Target: an AsnC family transcriptional regulator (possibly one domain of it), with the sequence MSKLDRYDLSILAELQRDARISNQELAERIGLSPSPCSRRVKQLEDDGYISRQVALLDRKMLGLSLTAYVLIGMDRHTPERFENFEAAIRTLPQVLECSLVTGMDADYQLKVVVPDMDHYQKLLLGHLTRIEGVTSVRSSFVLNQVLNSTELPLTHLRS

Starting binder, a nanobody numbered sequentially along the chain shown: EVQLVESGGGLVQAGGSLRLSCAASGFSVSTEDMYWYRQAPGKEREWVAAIMSGGLKFYADSVKGRFTISRDNSKNTVYLQMNSLKPEDTAVYYCNVLLTTSDRKLVNYWGQGTQVTVSS

Predicted complex (target, then binder):
Amino acid sequence: MSKLDRYDLSILAELQRDARISNQELAERIGLSPSPCSRRVKQLEDDGYISRQVALLDRKMLGLSLTAYVLIGMDRHTPERFENFEAAIRTLPQVLECSLVTGMDADYQLKVVVPDMDHYQKLLLGHLTRIEGVTSVRSSFVLNQVLNSTELPLTHLRS
Amino acid sequence: EVQLVESGGGLVQAGGSLRLSCAASGFSVSTEDMYWYRQAPGKEREWVAAIMSGGLKFYADSVKGRFTISRDNSKNTVYLQMNSLKPEDTAVYYCNVLLTTSDRKLVNYWGQGTQVTVSS
């Protein structure tokens, strides 16, 4: 934490925007020579600041036109109920996020991506409603995705 | 005590119109997500239209622009207005709701269905 300097923060900022940037171009942008730049990137990876690198796909180009936020209520708030629910959710590739939440008169919030309402209905009726302990399911559909950034703010780390 | 009763089906020529009704009891249609499904002979039941508790409406691609889902809260009834009907719309149409019972069970309720037959 206090070990991240301005070069480290600049590296993280650049890699969040383009992880395929060459080491030479990255070094030029942040003001280091290539060797010390490469060592810093390696250290950031080893320390866990860079967790993984993946391609981001365009869901509209892939026909995944419906996004839903799903609020799930459970009959009991026990570890066994939560573990069973979470295990079941991990088997559903349509579910991109599953969070235990507060303040929503619900226990879990899911983010689900499907091609259309028909696919969502099959997921809902064939899987989500069949998980033991589920007492309520409320769906909110995304009409317009105004912002969907993967870039984390780093300003609190600057001195 | 939850019941869904569909009506308004019948025989109609292609290009015609029908309005289906789903009279609900035991819950309020104003606070629930409500659905229409249909099932043609020898085929799986397929989703047709939805009206969310907040009023947002969804339609299957095969019926967009021809069908309209609506509800009348004073009559506790959901409607499916079907215009420009085609022979492929021939099916039994079902109303559907997913509710939490008083004993905290999530139950999927279906009506008995109403037959729609579209002749060419």

The structures and the binding changes described here are a computational model's predictions; none of them was measured in an experiment.

## Trial 1: M52L/L106F

This double swap was predicted to bind far more weakly, so the starting design stayed the current lead. M52, in CDR2, had rested against the target's F141, while L106, in CDR3, had covered the target's T129 and T135. Neither replacement could be placed reliably by the model. Phenylalanine is bulkier than leucine and may have been too large for the space at 106, but M52L changed at the same time, so the blame can't be assigned.

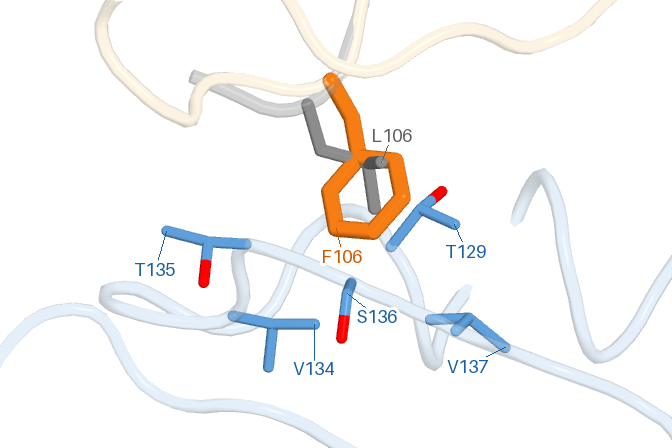
L106F in close-up, with the old side chain in gray, the new one in orange and the target's T129, V134, T135, S136 and V137 in blue. These views use one predicted model apiece and draw its polar contacts as dashes; the description keeps to bonds found in a majority of the models.

## Trial 2: Y35K

A single swap in CDR1, Y35K was predicted to bind far more weakly, and the starting design remained the current lead. The tyrosine had lain against the target's Q121. Lysine had no dependable modelled position there, so no new contact can be described. The likely problem was trading a broad aromatic surface for a flexible, positively charged chain.

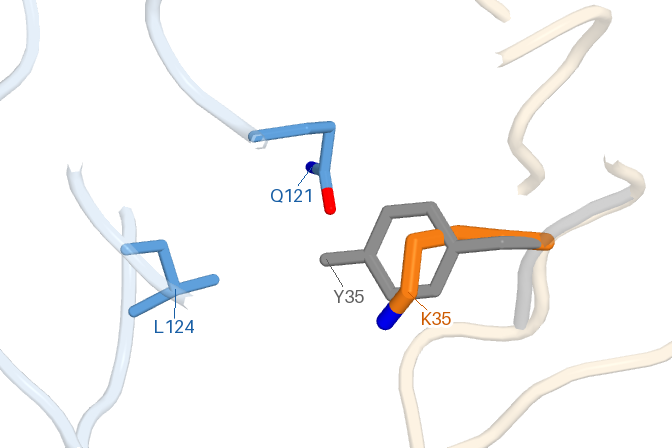
Y35K laid onto the earlier design's pose, near the target's Q121 and L124.

## Trial 3: Y35F/F58H

This mutant changed CDR1 and CDR2 together and was predicted to bind far more weakly; the starting design was kept. Y35 had touched the target's Q121, and F58 had sat against M117 and F141, two nonpolar target residues. The model settled on no trustworthy placement for either new side chain. Histidine is more polar than phenylalanine, which may have suited that greasy patch poorly, though Y35F could have contributed too.

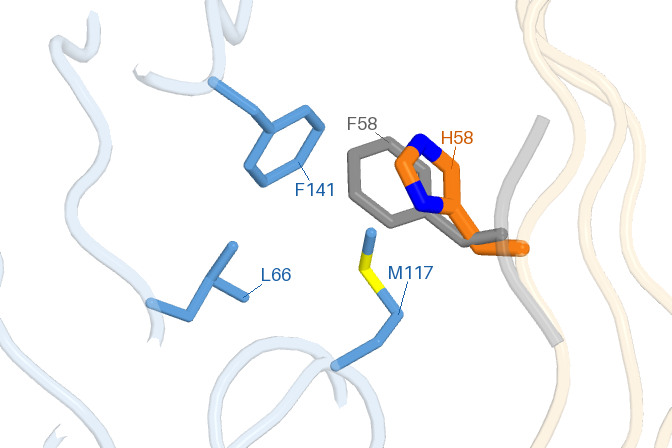
F58H in close-up, with the target's L66, M117 and F141.

## Trial 4: S28T/S53R

Here the predicted binding was about the same, so the swaps were not carried forward. S28, in CDR1, had no steady contact with the target, and neither did T28. S53, in CDR2, had none either, but R53 reached the target's R138. That brought two positive charges close together, which probably offset whatever the extra contact offered. Elsewhere, the binder's Y37 and R104 lost some of their contact with the target's Q121 and D75.

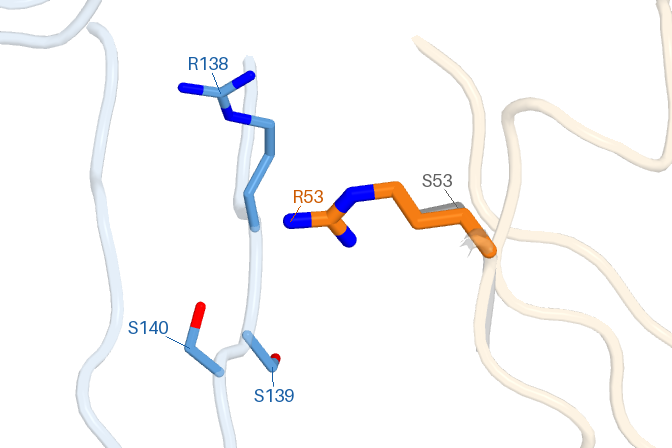
S53R in close-up, with the target's R138, S139 and S140.

## Trial 5: L56F/L106D

The pair was predicted to bind far more weakly, leaving the starting design as the current lead. L56, in CDR2, had met the target's L143, and L106, in CDR3, had met T129 and T135. With both changed, the model gave no reliable position for either. Putting a negative charge where a nonpolar leucine had been buried against the target is a plausible cause, but L56F was never separated from it.

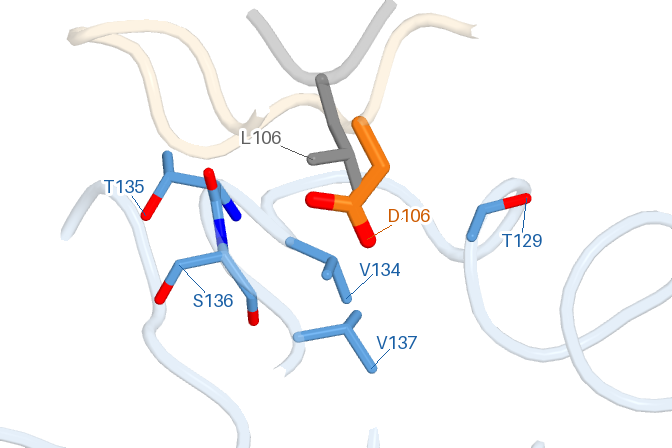
L106D laid onto the earlier design's pose, with the target's T129, V134, T135, S136 and V137.

## Trial 6: K57T

K57T, in CDR2, was predicted to leave binding about the same, and the starting design was retained. The lysine had made no steady contact with the target, and the threonine made none. The binder's Y37 lost its packing against the target's Q121, without a visible cost in the prediction. With nothing touching at 57, removing a positive charge there probably had little to act on.

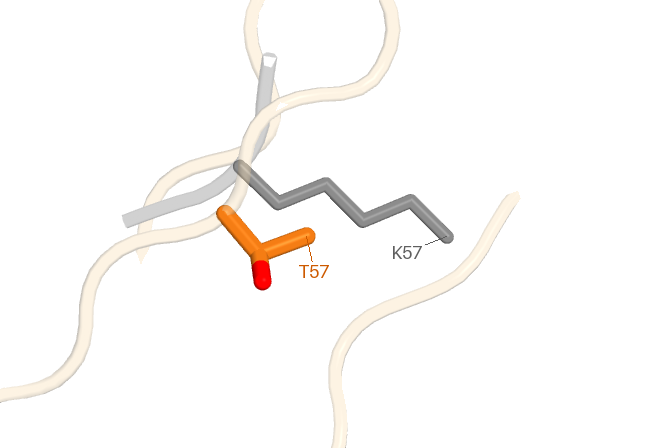
K57T in close-up, where no target residue is close enough to be drawn.

## Trial 7: Y35L/L56V

This mutant was predicted to bind more tightly than the starting design and became the current lead, with both swaps carried forward. In CDR1, L35 still lay against the target's Q121, as the tyrosine had. In CDR2, V56 still met L143, as the leucine had. The binder's framework residue W47 even lost its contact with Q121. The listed contacts therefore don't explain the gain, and because the swaps arrived together, neither can claim it.

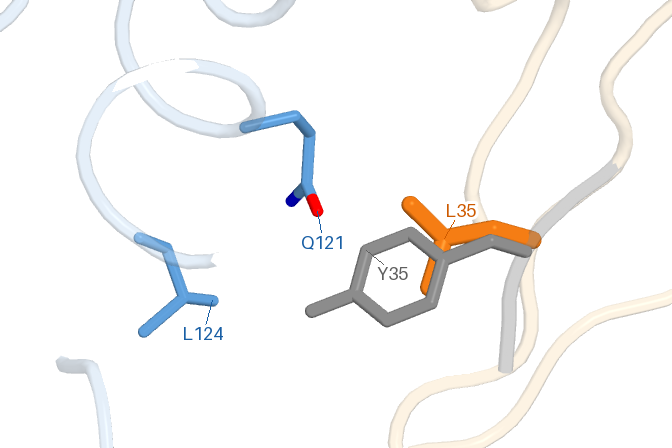
Y35L in close-up, with the target's Q121 and L124.

## Trial 8: T100N

One CDR3 residue changed, and the mutant was predicted to bind far more weakly than the current lead, which stayed Y35L/L56V. The side chain of T100 had hydrogen-bonded to the backbone of the target's T135. N100 could not be placed with any assurance, so that bond can't be counted on. Asparagine can hydrogen-bond too, so loss of polarity is not the answer; the contacts leave the reason open.

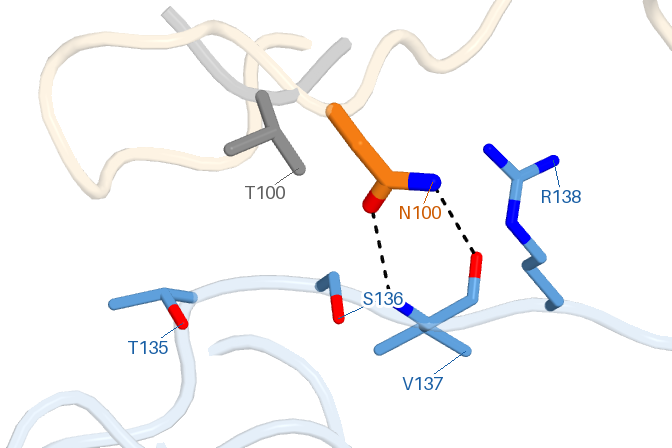
T100N in close-up, with the target's T135, S136, V137 and R138.

## Trial 9: V56A/N108M

These swaps, in CDR2 and CDR3, were predicted to bind more weakly, and the current lead didn't change. V56 had met the target's L143, while A56 had no steady contact with the target at all. At 108, methionine kept the contact with L125 that asparagine had made. The shorter alanine probably gave up useful nonpolar contact with L143, although N108M was not tested alone.

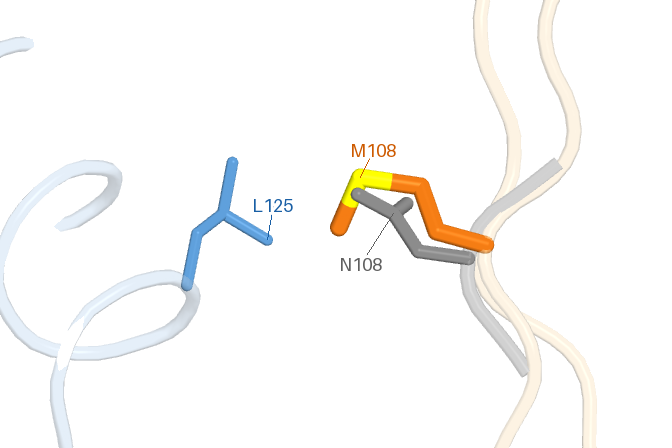
N108M in close-up, with the target's L125.

## Trial 10: T100L/L106K

Both swaps fell in CDR3, and the mutant was predicted to bind far more weakly; the current lead stood. T100 had supplied its side-chain hydrogen bond to the backbone of T135, and L106 had covered the target's T129, T135, S136 and V137. Neither new residue had a position worth trusting. Leucine cannot make the threonine's hydrogen bond, and lysine puts a charge where a nonpolar side chain had been. Either could have done the damage.

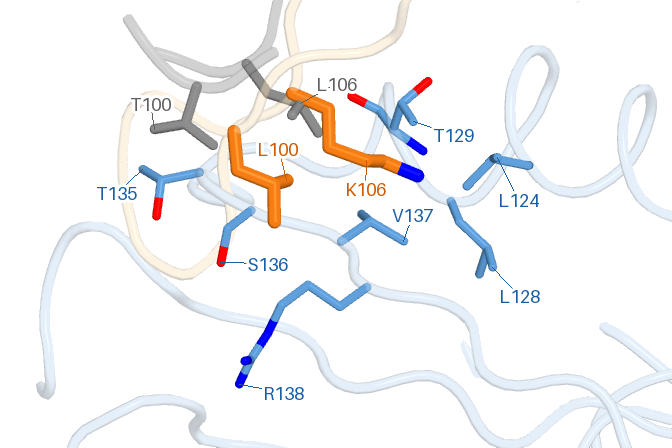
T100L and L106K laid onto the earlier design's pose, with the target's L124, L128, T129, T135, S136, V137 and R138.

## Trial 11: T101E

T101E, again in CDR3, was predicted to bind far more weakly, so it was dropped. T101 had no steady contact with the target, and E101 could not be modelled reliably. No contact was there to be lost, so the interface doesn't explain the result. It does show that a residue without contacts of its own was not free to change: the swap added a negative charge right next to T100.

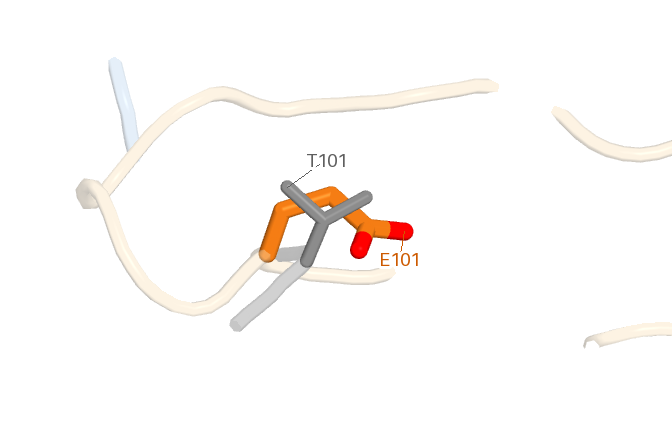
T101E laid onto the earlier design's pose, where no target residue is close enough to be drawn.

## Trial 12: L35W

Returning to CDR1, this single swap was predicted to bind more tightly and became the current lead, now carrying W35 and V56. L35 had touched only the target's Q121. W35 kept that contact and added M117, and the binder's W47 regained its own contact with Q121. Tryptophan's large, mostly nonpolar ring system probably covered more of this patch than leucine could. With nothing else changed, the gain belongs to the swap.

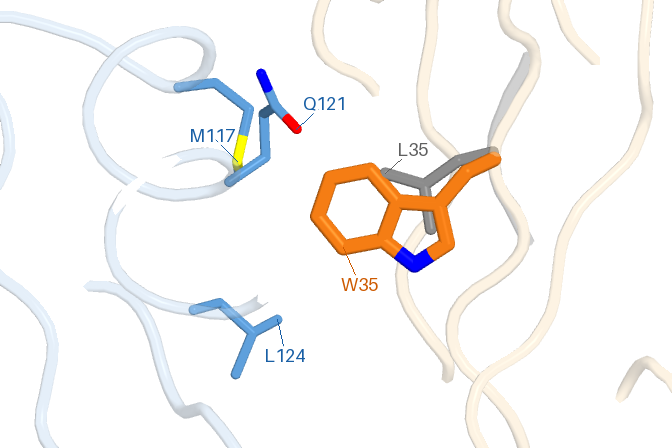
L35W in close-up, with the target's M117, Q121 and L124.

## Trial 13: F58I

F58I, in CDR2, was predicted to bind far more weakly than the current lead, which was kept. F58 had spanned the target's L66, M117 and F141, whereas I58 held on to F141 alone. Around it, W47 lost D118 and Q121, and M52 lost M117. The binder's E44 gained a salt bridge with K122, and W35 gained F141, but E46 came close to D118, another negative charge. Isoleucine is nonpolar too, so the smaller, non-aromatic side chain was probably the weakness.

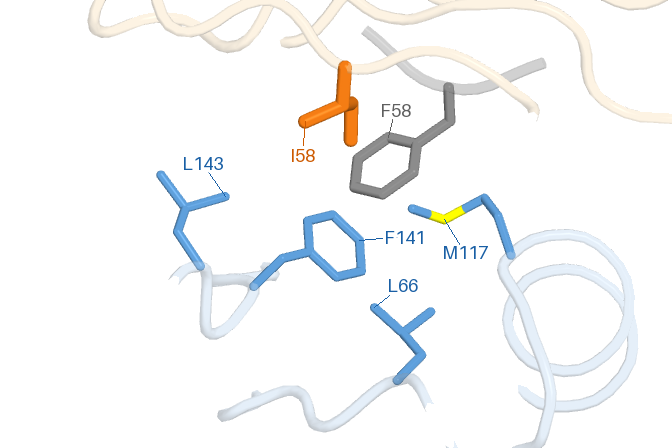
F58I in close-up, with the target's L66, M117, F141 and L143.

## Trial 14: F58Y/L106F

This CDR2 and CDR3 pair was predicted to bind far more weakly, and the current lead was unchanged. F58 had covered L66, M117 and F141; L106 had covered T129 and T135. The model was unsure where both new rings went. Tyrosine adds a polar hydroxyl in a nonpolar patch, and phenylalanine adds bulk at 106. Either is a possible cause, and this mutant can't separate them.

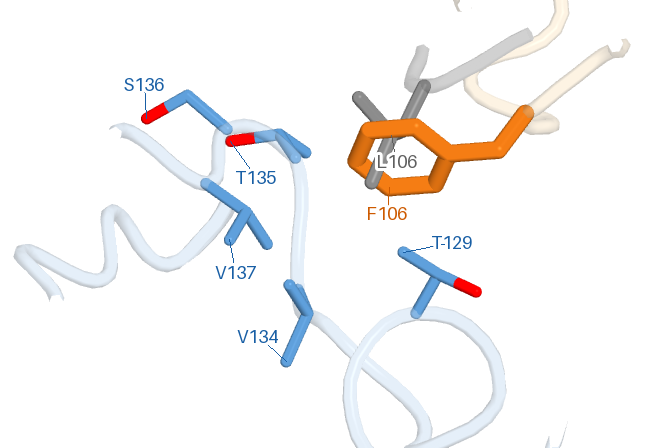
L106F in close-up, with the target's T129, V134, T135, S136 and V137.

## Trial 15: W35E/V56E

With glutamate at both positions, the mutant was predicted to bind far more weakly, and the current lead held. W35 had met the target's M117 and Q121, and V56 had met L143. Neither glutamate had a dependable modelled placement. Two negative charges replacing two nonpolar side chains probably suited M117 and L143 badly, though the share owed to each is unknown.

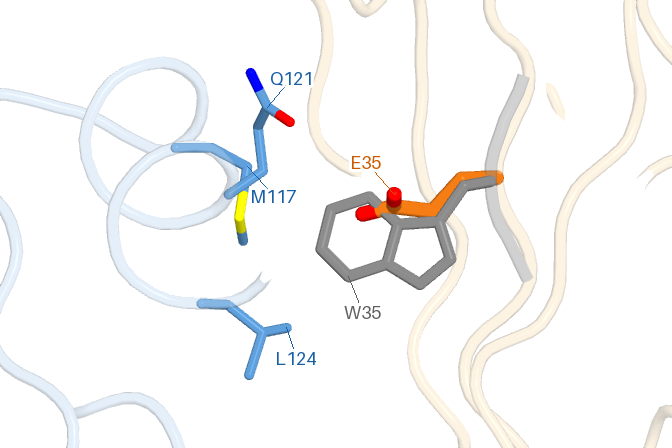
W35E laid onto the earlier design's pose, with the target's M117, Q121 and L124.

## Trial 16: F58Y/T100N

This combination was predicted to bind far more weakly, so the current lead stayed put. F58 had rested on L66, M117 and F141, and T100 had hydrogen-bonded to the backbone of T135. The model could not settle either replacement. T100N had already been predicted to be far weaker by itself, in the earlier lead, so it may account for the whole drop. F58Y remains unresolved.

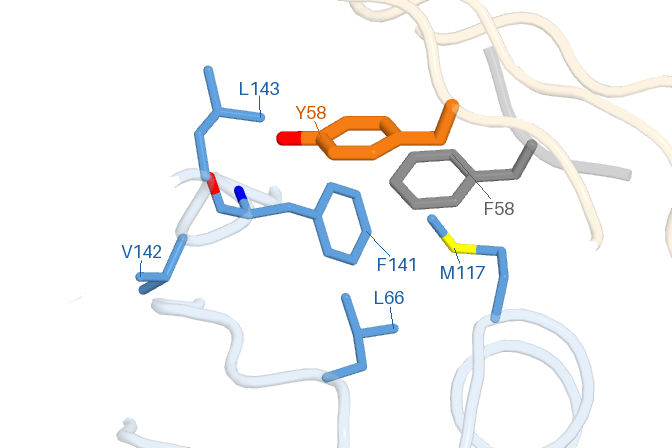
F58Y in close-up, with the target's L66, M117, F141, V142 and L143.

## Trial 17: V56I

V56I, in CDR2, was predicted to bind about as tightly as the current lead, so V56 was kept. Isoleucine met the target's L143 just as valine had. Both are branched, nonpolar side chains of similar size, which probably explains why the swap made so little difference.

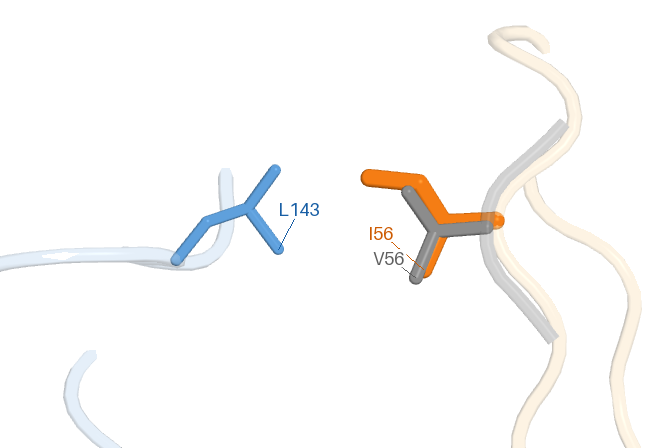
V56I in close-up, with the target's L143.

## What this target wanted from a binder

The overall best was the trial 12 mutant, which is the starting design with Y35W/L56V. It was predicted to bind far more tightly than the start, with moderate confidence in the modelled interface.

Final sequence: EVQLVESGGGLVQAGGSLRLSCAASGFSVSTEDMWWYRQAPGKEREWVAAIMSGGVKFYADSVKGRFTISRDNSKNTVYLQMNSLKPEDTAVYYCNVLLTTSDRKLVNYWGQGTQVTVSS

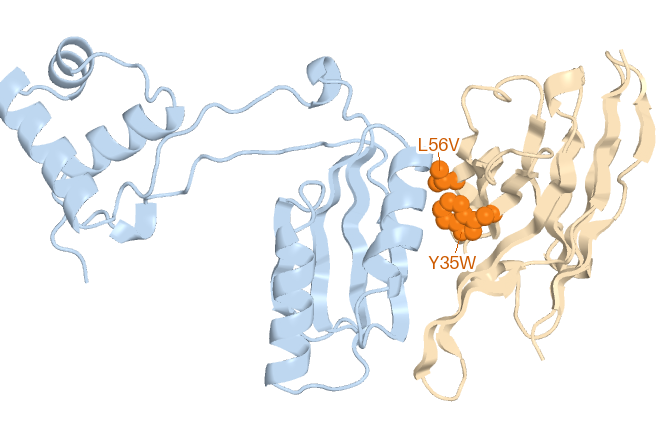
The whole final complex, with the target in pale blue, the binder in pale orange and the side chains that differ from the start as orange spheres.

The predictions favored a broad nonpolar side chain at 35, facing the target's M117 and Q121. Tryptophan beat leucine in a clean comparison, and lysine was far weaker than the original tyrosine. Glutamate also did badly, though only alongside V56E.

At 58, they favored phenylalanine against L66, M117 and F141. Isoleucine failed alone; histidine and tyrosine failed only in pairs. At 56, a mid-sized nonpolar residue suited L143: valine and isoleucine were equivalent, while alanine looked too small, with N108M as a caveat.

In CDR3, T100 was worth keeping for its hydrogen bond to the backbone of T135, since T100N alone was costly. L106 was best left as leucine against T129 and T135. Phenylalanine, aspartate and lysine all accompanied large predicted losses there, but never alone. T101 deserved caution too, at least against glutamate.

Overall, the predictions favored nonpolar surface at 35, 56, 58 and 106 and warned against placing charge there. Swaps at positions without target contacts, such as K57T, changed little, but T101E showed that this was no guarantee.